Interviewer: What is the target, and where does the binder sit?

Designer: It is a bacterial integron cassette protein, and the site spans strands, neighbouring loops and helical segments. All structures and binding effects here are predictions; none of these binders has been made or tested.

Interviewer: The target sequence is: MKSEKAGTTISEAKTEITNISSHGIWLFYDSKEYFLPFDQFPWFEKANIKEVLNVENPSQDHFYWPDLDVDLHLDSIKNPEKYPLISK

The starting 90-residue minibinder is: SREMERKLRKLPKRVRKRFRRIFRNRQNRKYPRLLKQQLRNGEISEEEYKEKLEAHIEYMRLLIESLVEDIDDEEEKELVREAFEEYLAQ

What does the binder change Leu62His do?

Designer: Leu62, in helix 4, rests against target His73, Asp75 and Tyr83. Histidine comes out behind in the prediction, with no reliable bound arrangement. A polar ring probably suits this patch less than leucine does.

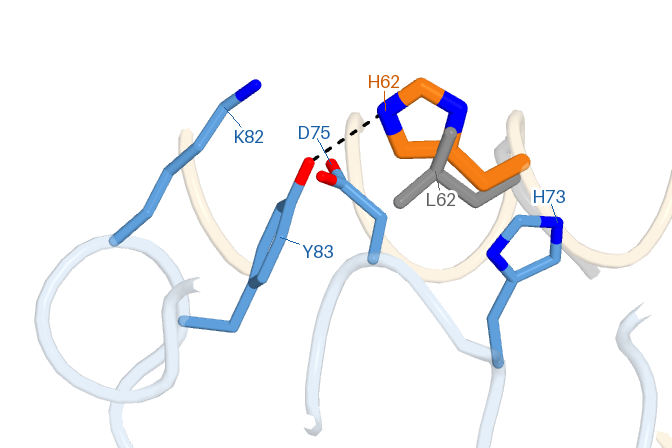
Leu62His beside target His73, Asp75, Lys82 and Tyr83, with the old side chain gray, the new one orange and target residues blue. Dashes in these pictures mark polar contacts in a single prediction; the discussion ignores those that don't recur across predictions.

Interviewer: And Tyr59Ala, on the same helix?

Designer: Tyr59 hydrogen-bonds to the target's Asp71 backbone and touches Tyr83 and Leu85. The modelled interaction is about unchanged. Alanine keeps only Tyr83, suggesting the large ring is dispensable.

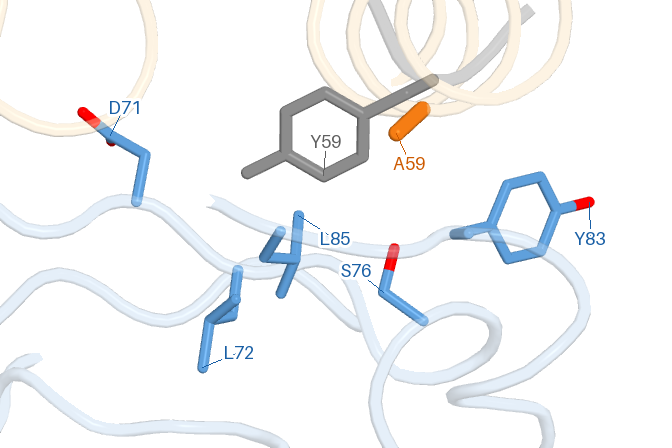
Tyr59Ala with target Asp71, Tyr83 and Leu85.

Interviewer: What about Leu62Thr?

Designer: Replacing the leucine beside target His73, Asp75 and Tyr83 this way weakens the modelled interaction. No dependable pose emerges; threonine may be too short and polar.

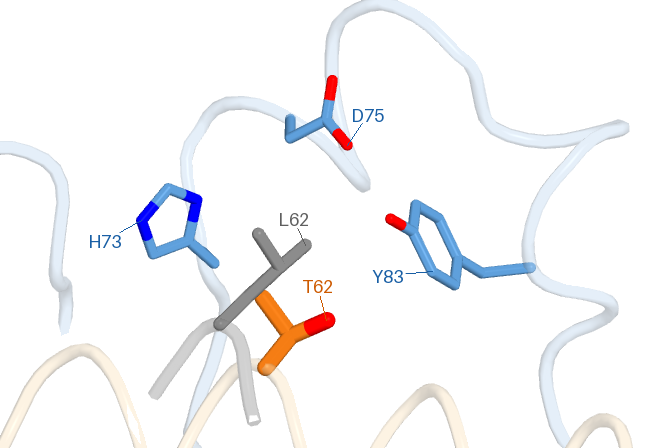
Leu62Thr with target His73, Asp75 and Tyr83.

Interviewer: How does Ser66Gln fare?

Designer: Ser66, in helix 4, hydrogen-bonds to the target's Gln60 backbone. The design falls behind in the prediction and its placement is uncertain. Glutamine may be too long for that spot.

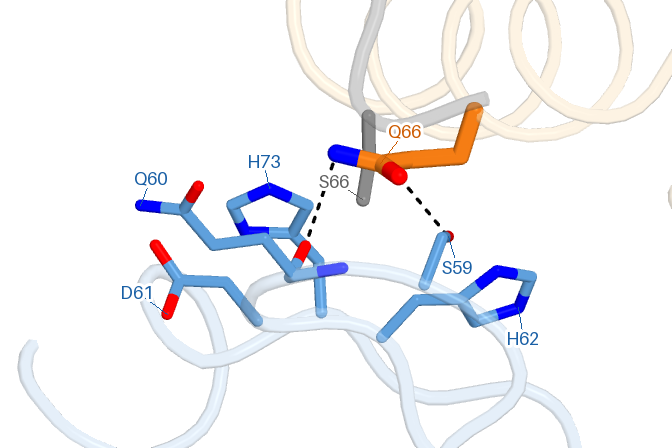
Ser66Gln with target Gln60 and His73.

Interviewer: And Leu62Ser?

Designer: The leucine against target His73, Asp75 and Tyr83 becomes serine, and the modelled interaction gets weaker. There is no trustworthy pose, but lost hydrophobic packing is a plausible cause.

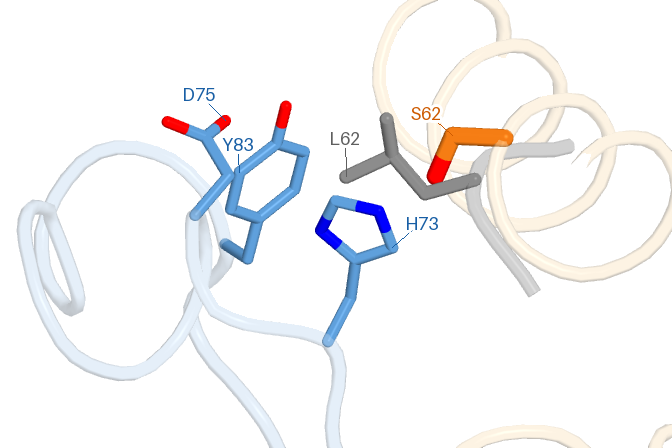
Leu62Ser with target His73, Asp75 and Tyr83.

Interviewer: What happens with Ser66Asn?

Designer: An amide replaces the hydroxyl bonded to the target's Gln60 backbone. This comes out behind in the prediction, without a settled pose. Even modest extra bulk may be unwelcome.

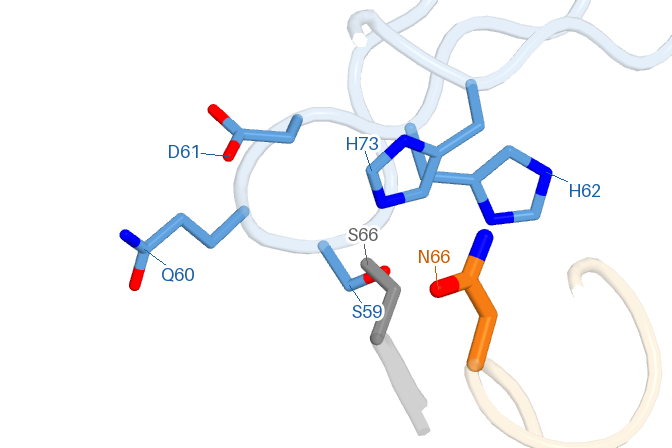
Ser66Asn with target Gln60 and His73.

Interviewer: And Tyr59Met?

Designer: Exchanging the tyrosine that meets target Asp71, Tyr83 and Leu85 leaves the prediction roughly level. Methionine touches Tyr83, which apparently suffices. The starting design remains the running best.

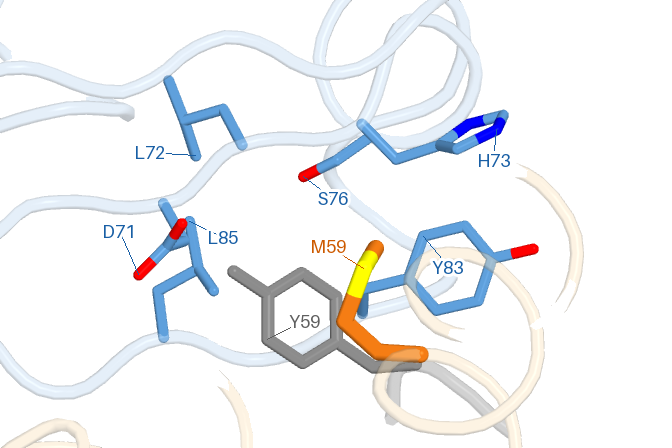
Tyr59Met with target Asp71, Tyr83 and Leu85.

Interviewer: What does Gln27Tyr do?

Designer: Gln27, in helix 3, bonds to the target's Pro84 backbone and lies against Leu85 and Ile86. The modelled interaction weakens, with no convincing pose. A rigid ring probably cannot reproduce glutamine's fit along that loop.

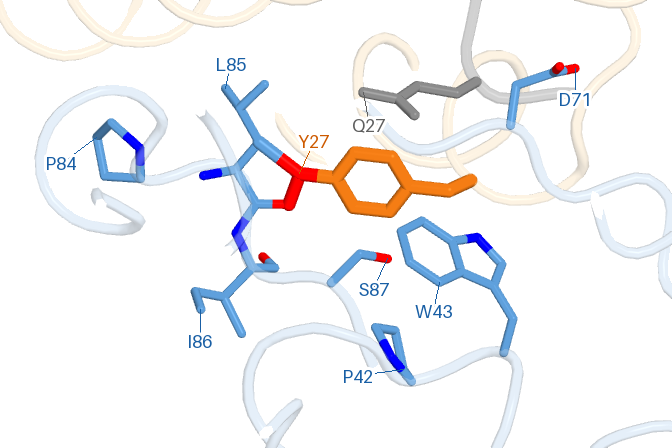
Gln27Tyr with target Pro84, Leu85 and Ile86.

Interviewer: And Asp70Ser?

Designer: Asp70, in helix 4, touches target Ser59 and bonds to the Gln60 backbone. Serine comes out ahead in the prediction and joins the running best. It only grazes target Ser59, which gains a hydrogen bond from the binder's Ser66 backbone, although some contacts elsewhere disappear. Removing a negative charge near a loop carrying acidic residues may help.

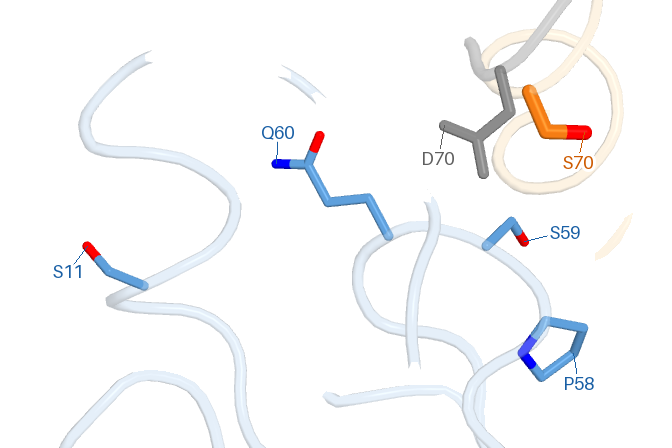
Asp70Ser with target Pro58, Ser59 and Gln60.

Interviewer: What about Leu63Phe?

Designer: Leu63, in helix 4, sits against target His62 and His73. The modelled interaction gets stronger, so Phe63 is carried forward. It keeps both histidines and reaches target Asp71 and Leu72, while binder Arg21 gains a hydrogen bond to target Tyr64. The broader ring likely covers the strands more fully.

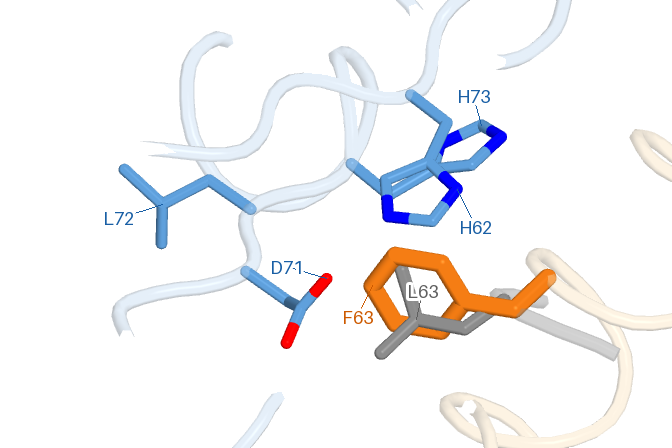
Leu63Phe with target His62, Asp71, Leu72 and His73.

Interviewer: And Arg21Val with Phe63His?

Designer: Arg21, in helix 2, bonds to target Tyr64 and forms salt bridges with Asp69 and Asp71; Phe63 covers the strand patch just described. The pair comes out far behind in the prediction. Valine retains only Tyr64 packing, while histidine keeps the ring's neighbours and bonds to target His62. Lost charge pairing or a more polar ring could be responsible.

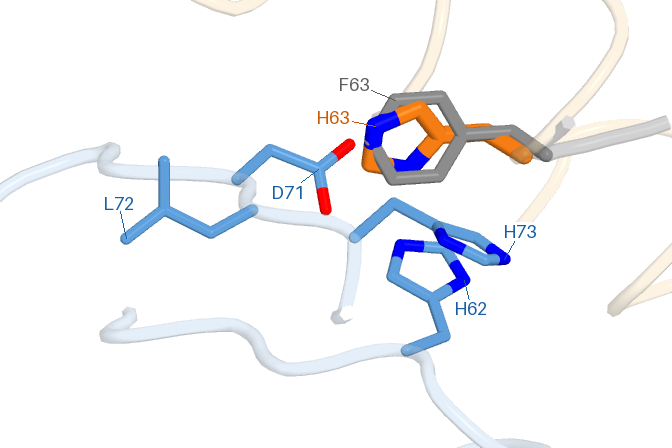
Phe63His with target His62, Asp71, Leu72 and His73.

Interviewer: How does Gln27Arg fare?

Designer: Gln27 now bonds to the backbones of target Pro84 and Ile86 and touches Leu85. With arginine, the modelled interaction gets weaker. It reaches target Trp43 and the Asp69 and Lys88 backbones, but the original bonds vanish, as does binder Arg29's salt bridge to target Asp69. The new contacts apparently do not compensate.

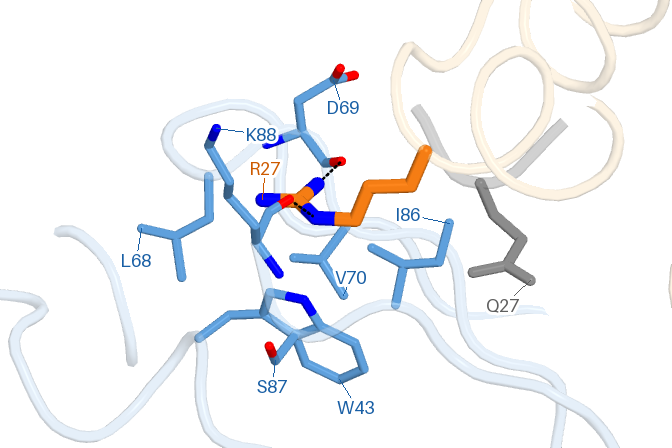
Gln27Arg with target Trp43, Asp69, Ile86 and Lys88.

Interviewer: What about Ser66Asn on this running best?

Designer: Here Ser66 bonds to target His73 and the Gln60 backbone. The design lands far behind in the prediction. Asparagine keeps both bonds, yet contacts elsewhere go, including binder Phe63's with target Asp71. Its bulk may nudge the helix out of place.

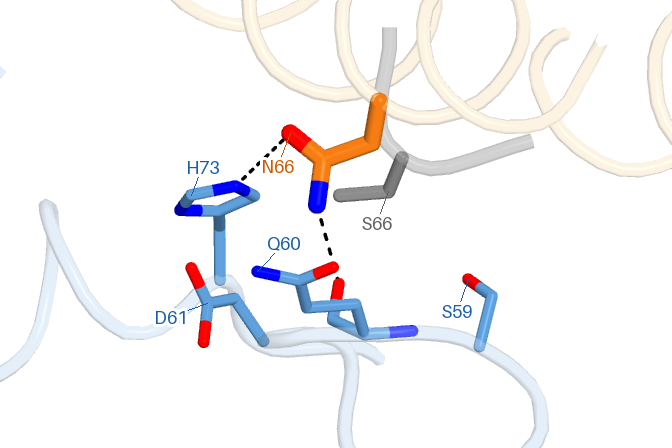
Ser66Asn with target Ser59, Gln60, Asp61 and His73.

Interviewer: And Arg18Ile with Tyr59His?

Designer: Arg18, in helix 2, bonds to target Ser59 and the Pro58 backbone. Tyr59 now bonds to target Ser76 and the His73 backbone, also touching Tyr83 and Leu85. Together the changes come out ahead in the prediction, and both enter the running best. Isoleucine rests on Pro58; histidine keeps Ser76 and Tyr83. Nonpolar contact with proline may help, but neither change can be credited alone.

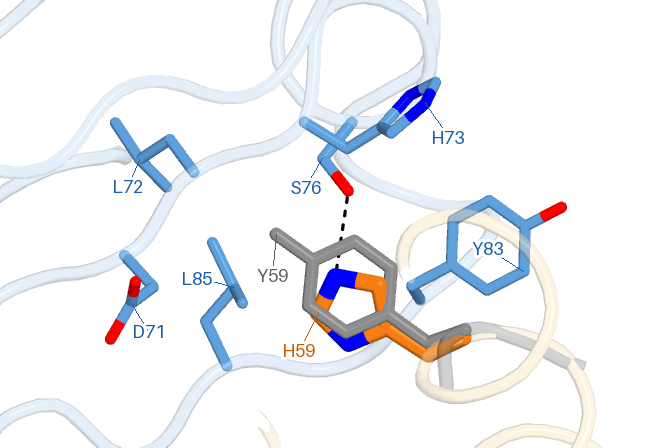
Tyr59His with target His73, Ser76, Tyr83 and Leu85.

Interviewer: What do Gln27Arg and Glu69Asn do together?

Designer: Gln27 holds the target's Pro84 and Ile86 backbones, while Glu69, in helix 4, just brushes target Gln60. The modelled interaction weakens. Arginine bonds instead to the target's Leu68 and Asp69 backbones, and asparagine makes no consistent contact. Losing glutamine's bonds is again a likely cost.

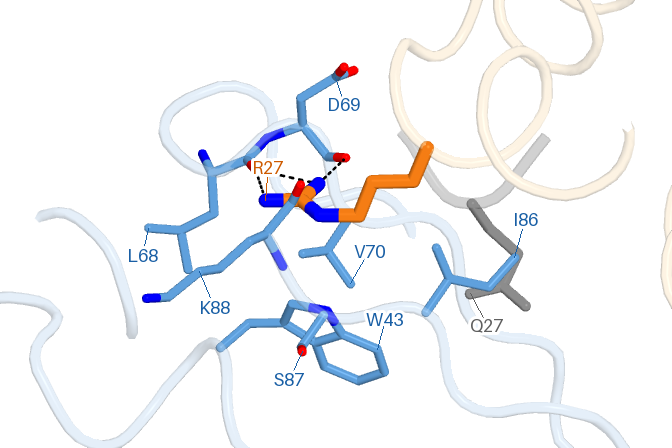
Gln27Arg with target Trp43, Leu68, Asp69 and Ile86.

Interviewer: And Asn25Lys with Phe63Glu?

Designer: Asn25, in a loop, touches target Asp71; Phe63 covers target His62, Asp71, Leu72 and His73. The modelled interaction gets much weaker, and the binder has no reliable placement. Trading a ring for a negative charge near Asp71 probably hurts, though lysine may contribute.

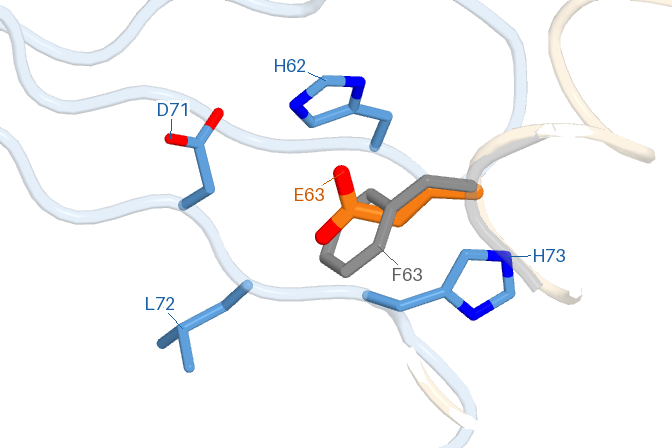
Phe63Glu, laid onto the earlier design's pose, with target His62, Asp71, Leu72 and His73.

Interviewer: What about Ile18Lys with Ala55Glu?

Designer: Ile18 lies on target Pro58, and Ala55, in helix 4, skims target Lys82 and Tyr83. This design comes out behind in the prediction. Lysine keeps Pro58 and bonds to its backbone, while glutamate makes only glancing contacts. These contacts do not explain the decline.

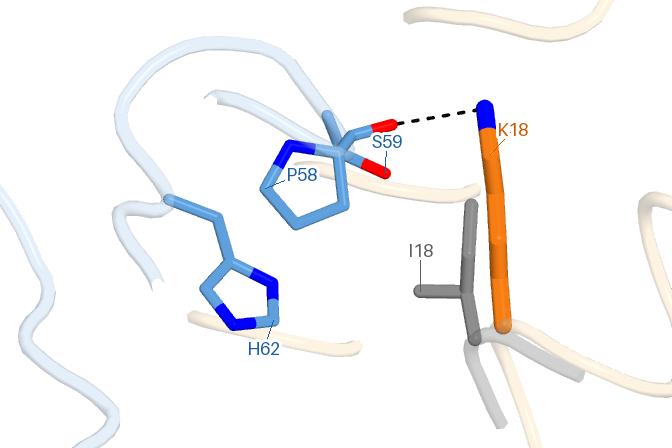
Ile18Lys with target Pro58, Ser59 and His62.

Interviewer: And His59Met?

Designer: His59 bonds to target Ser76 and touches Tyr83. The prediction holds about steady, so histidine stays. Methionine meets target Tyr83 and Leu85, perhaps offsetting the lost hydrogen bond with packing.

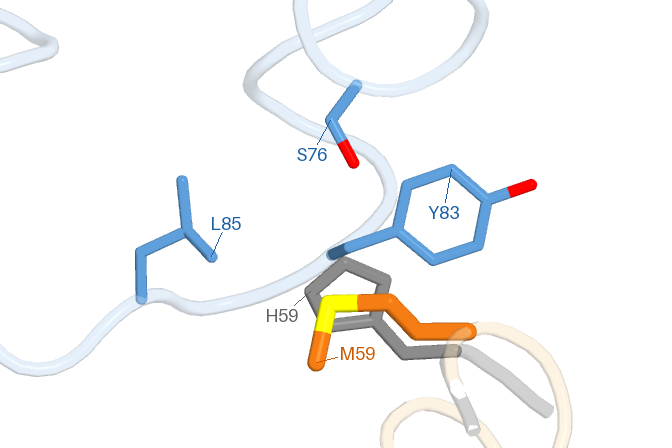
His59Met with target Ser76, Tyr83 and Leu85.

Interviewer: What does Ile18Tyr do?

Designer: Tyrosine replaces the isoleucine on target Pro58, and the modelled interaction gets weaker. It still touches Pro58, so the contacts offer no clear reason.

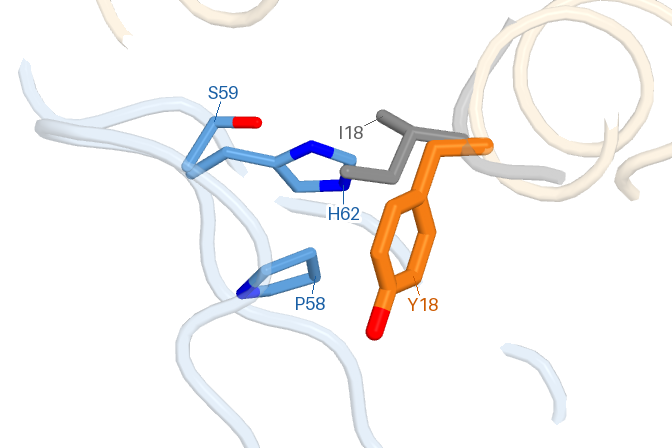
Ile18Tyr with target Pro58, Ser59 and His62.

Interviewer: Which design is best overall?

Designer: The one carrying Arg18Ile, Tyr59His, Leu63Phe and Asp70Ser, which comes out far ahead of the start in the prediction. Its sequence is: SREMERKLRKLPKRVRKIFRRIFRNRQNRKYPRLLKQQLRNGEISEEEYKEKLEAHIEHMRLFIESLVESIDDEEEKELVREAFEEYLAQ

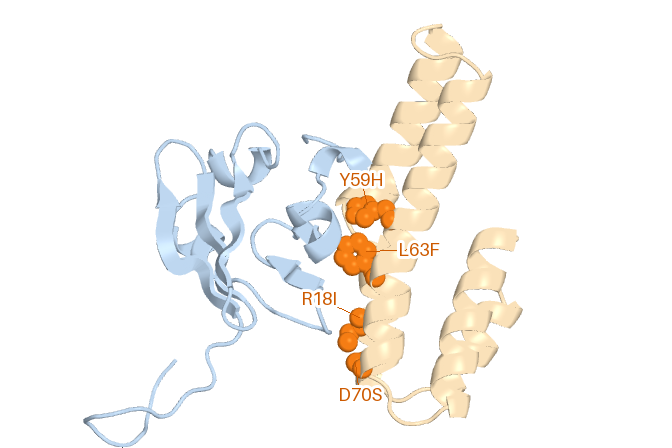
The whole final complex, target pale blue and binder pale orange, with side chains that differ from the start as orange spheres.

Interviewer: What does this target want from a binder?

Designer: Along binder helix 4, the predictions favor leucine at 62 against target His73 and Tyr83, phenylalanine at 63 across the strands, a small serine at 66 by the target's Gln60 backbone, and serine over aspartate at 70. Position 59 is tolerant, with every variant touching target Tyr83. Elsewhere they favor binder Gln27 bonding to the target's loop backbone, and isoleucine over tyrosine at 18. Binder Arg21 seems worth keeping near the target's aspartates, though that evidence comes from a paired change.

They disfavor polar replacements at binder position 62, larger amides at 66, and tyrosine or arginine at 27. Polar or charged residues at 63 also look risky, although they appear only alongside other changes.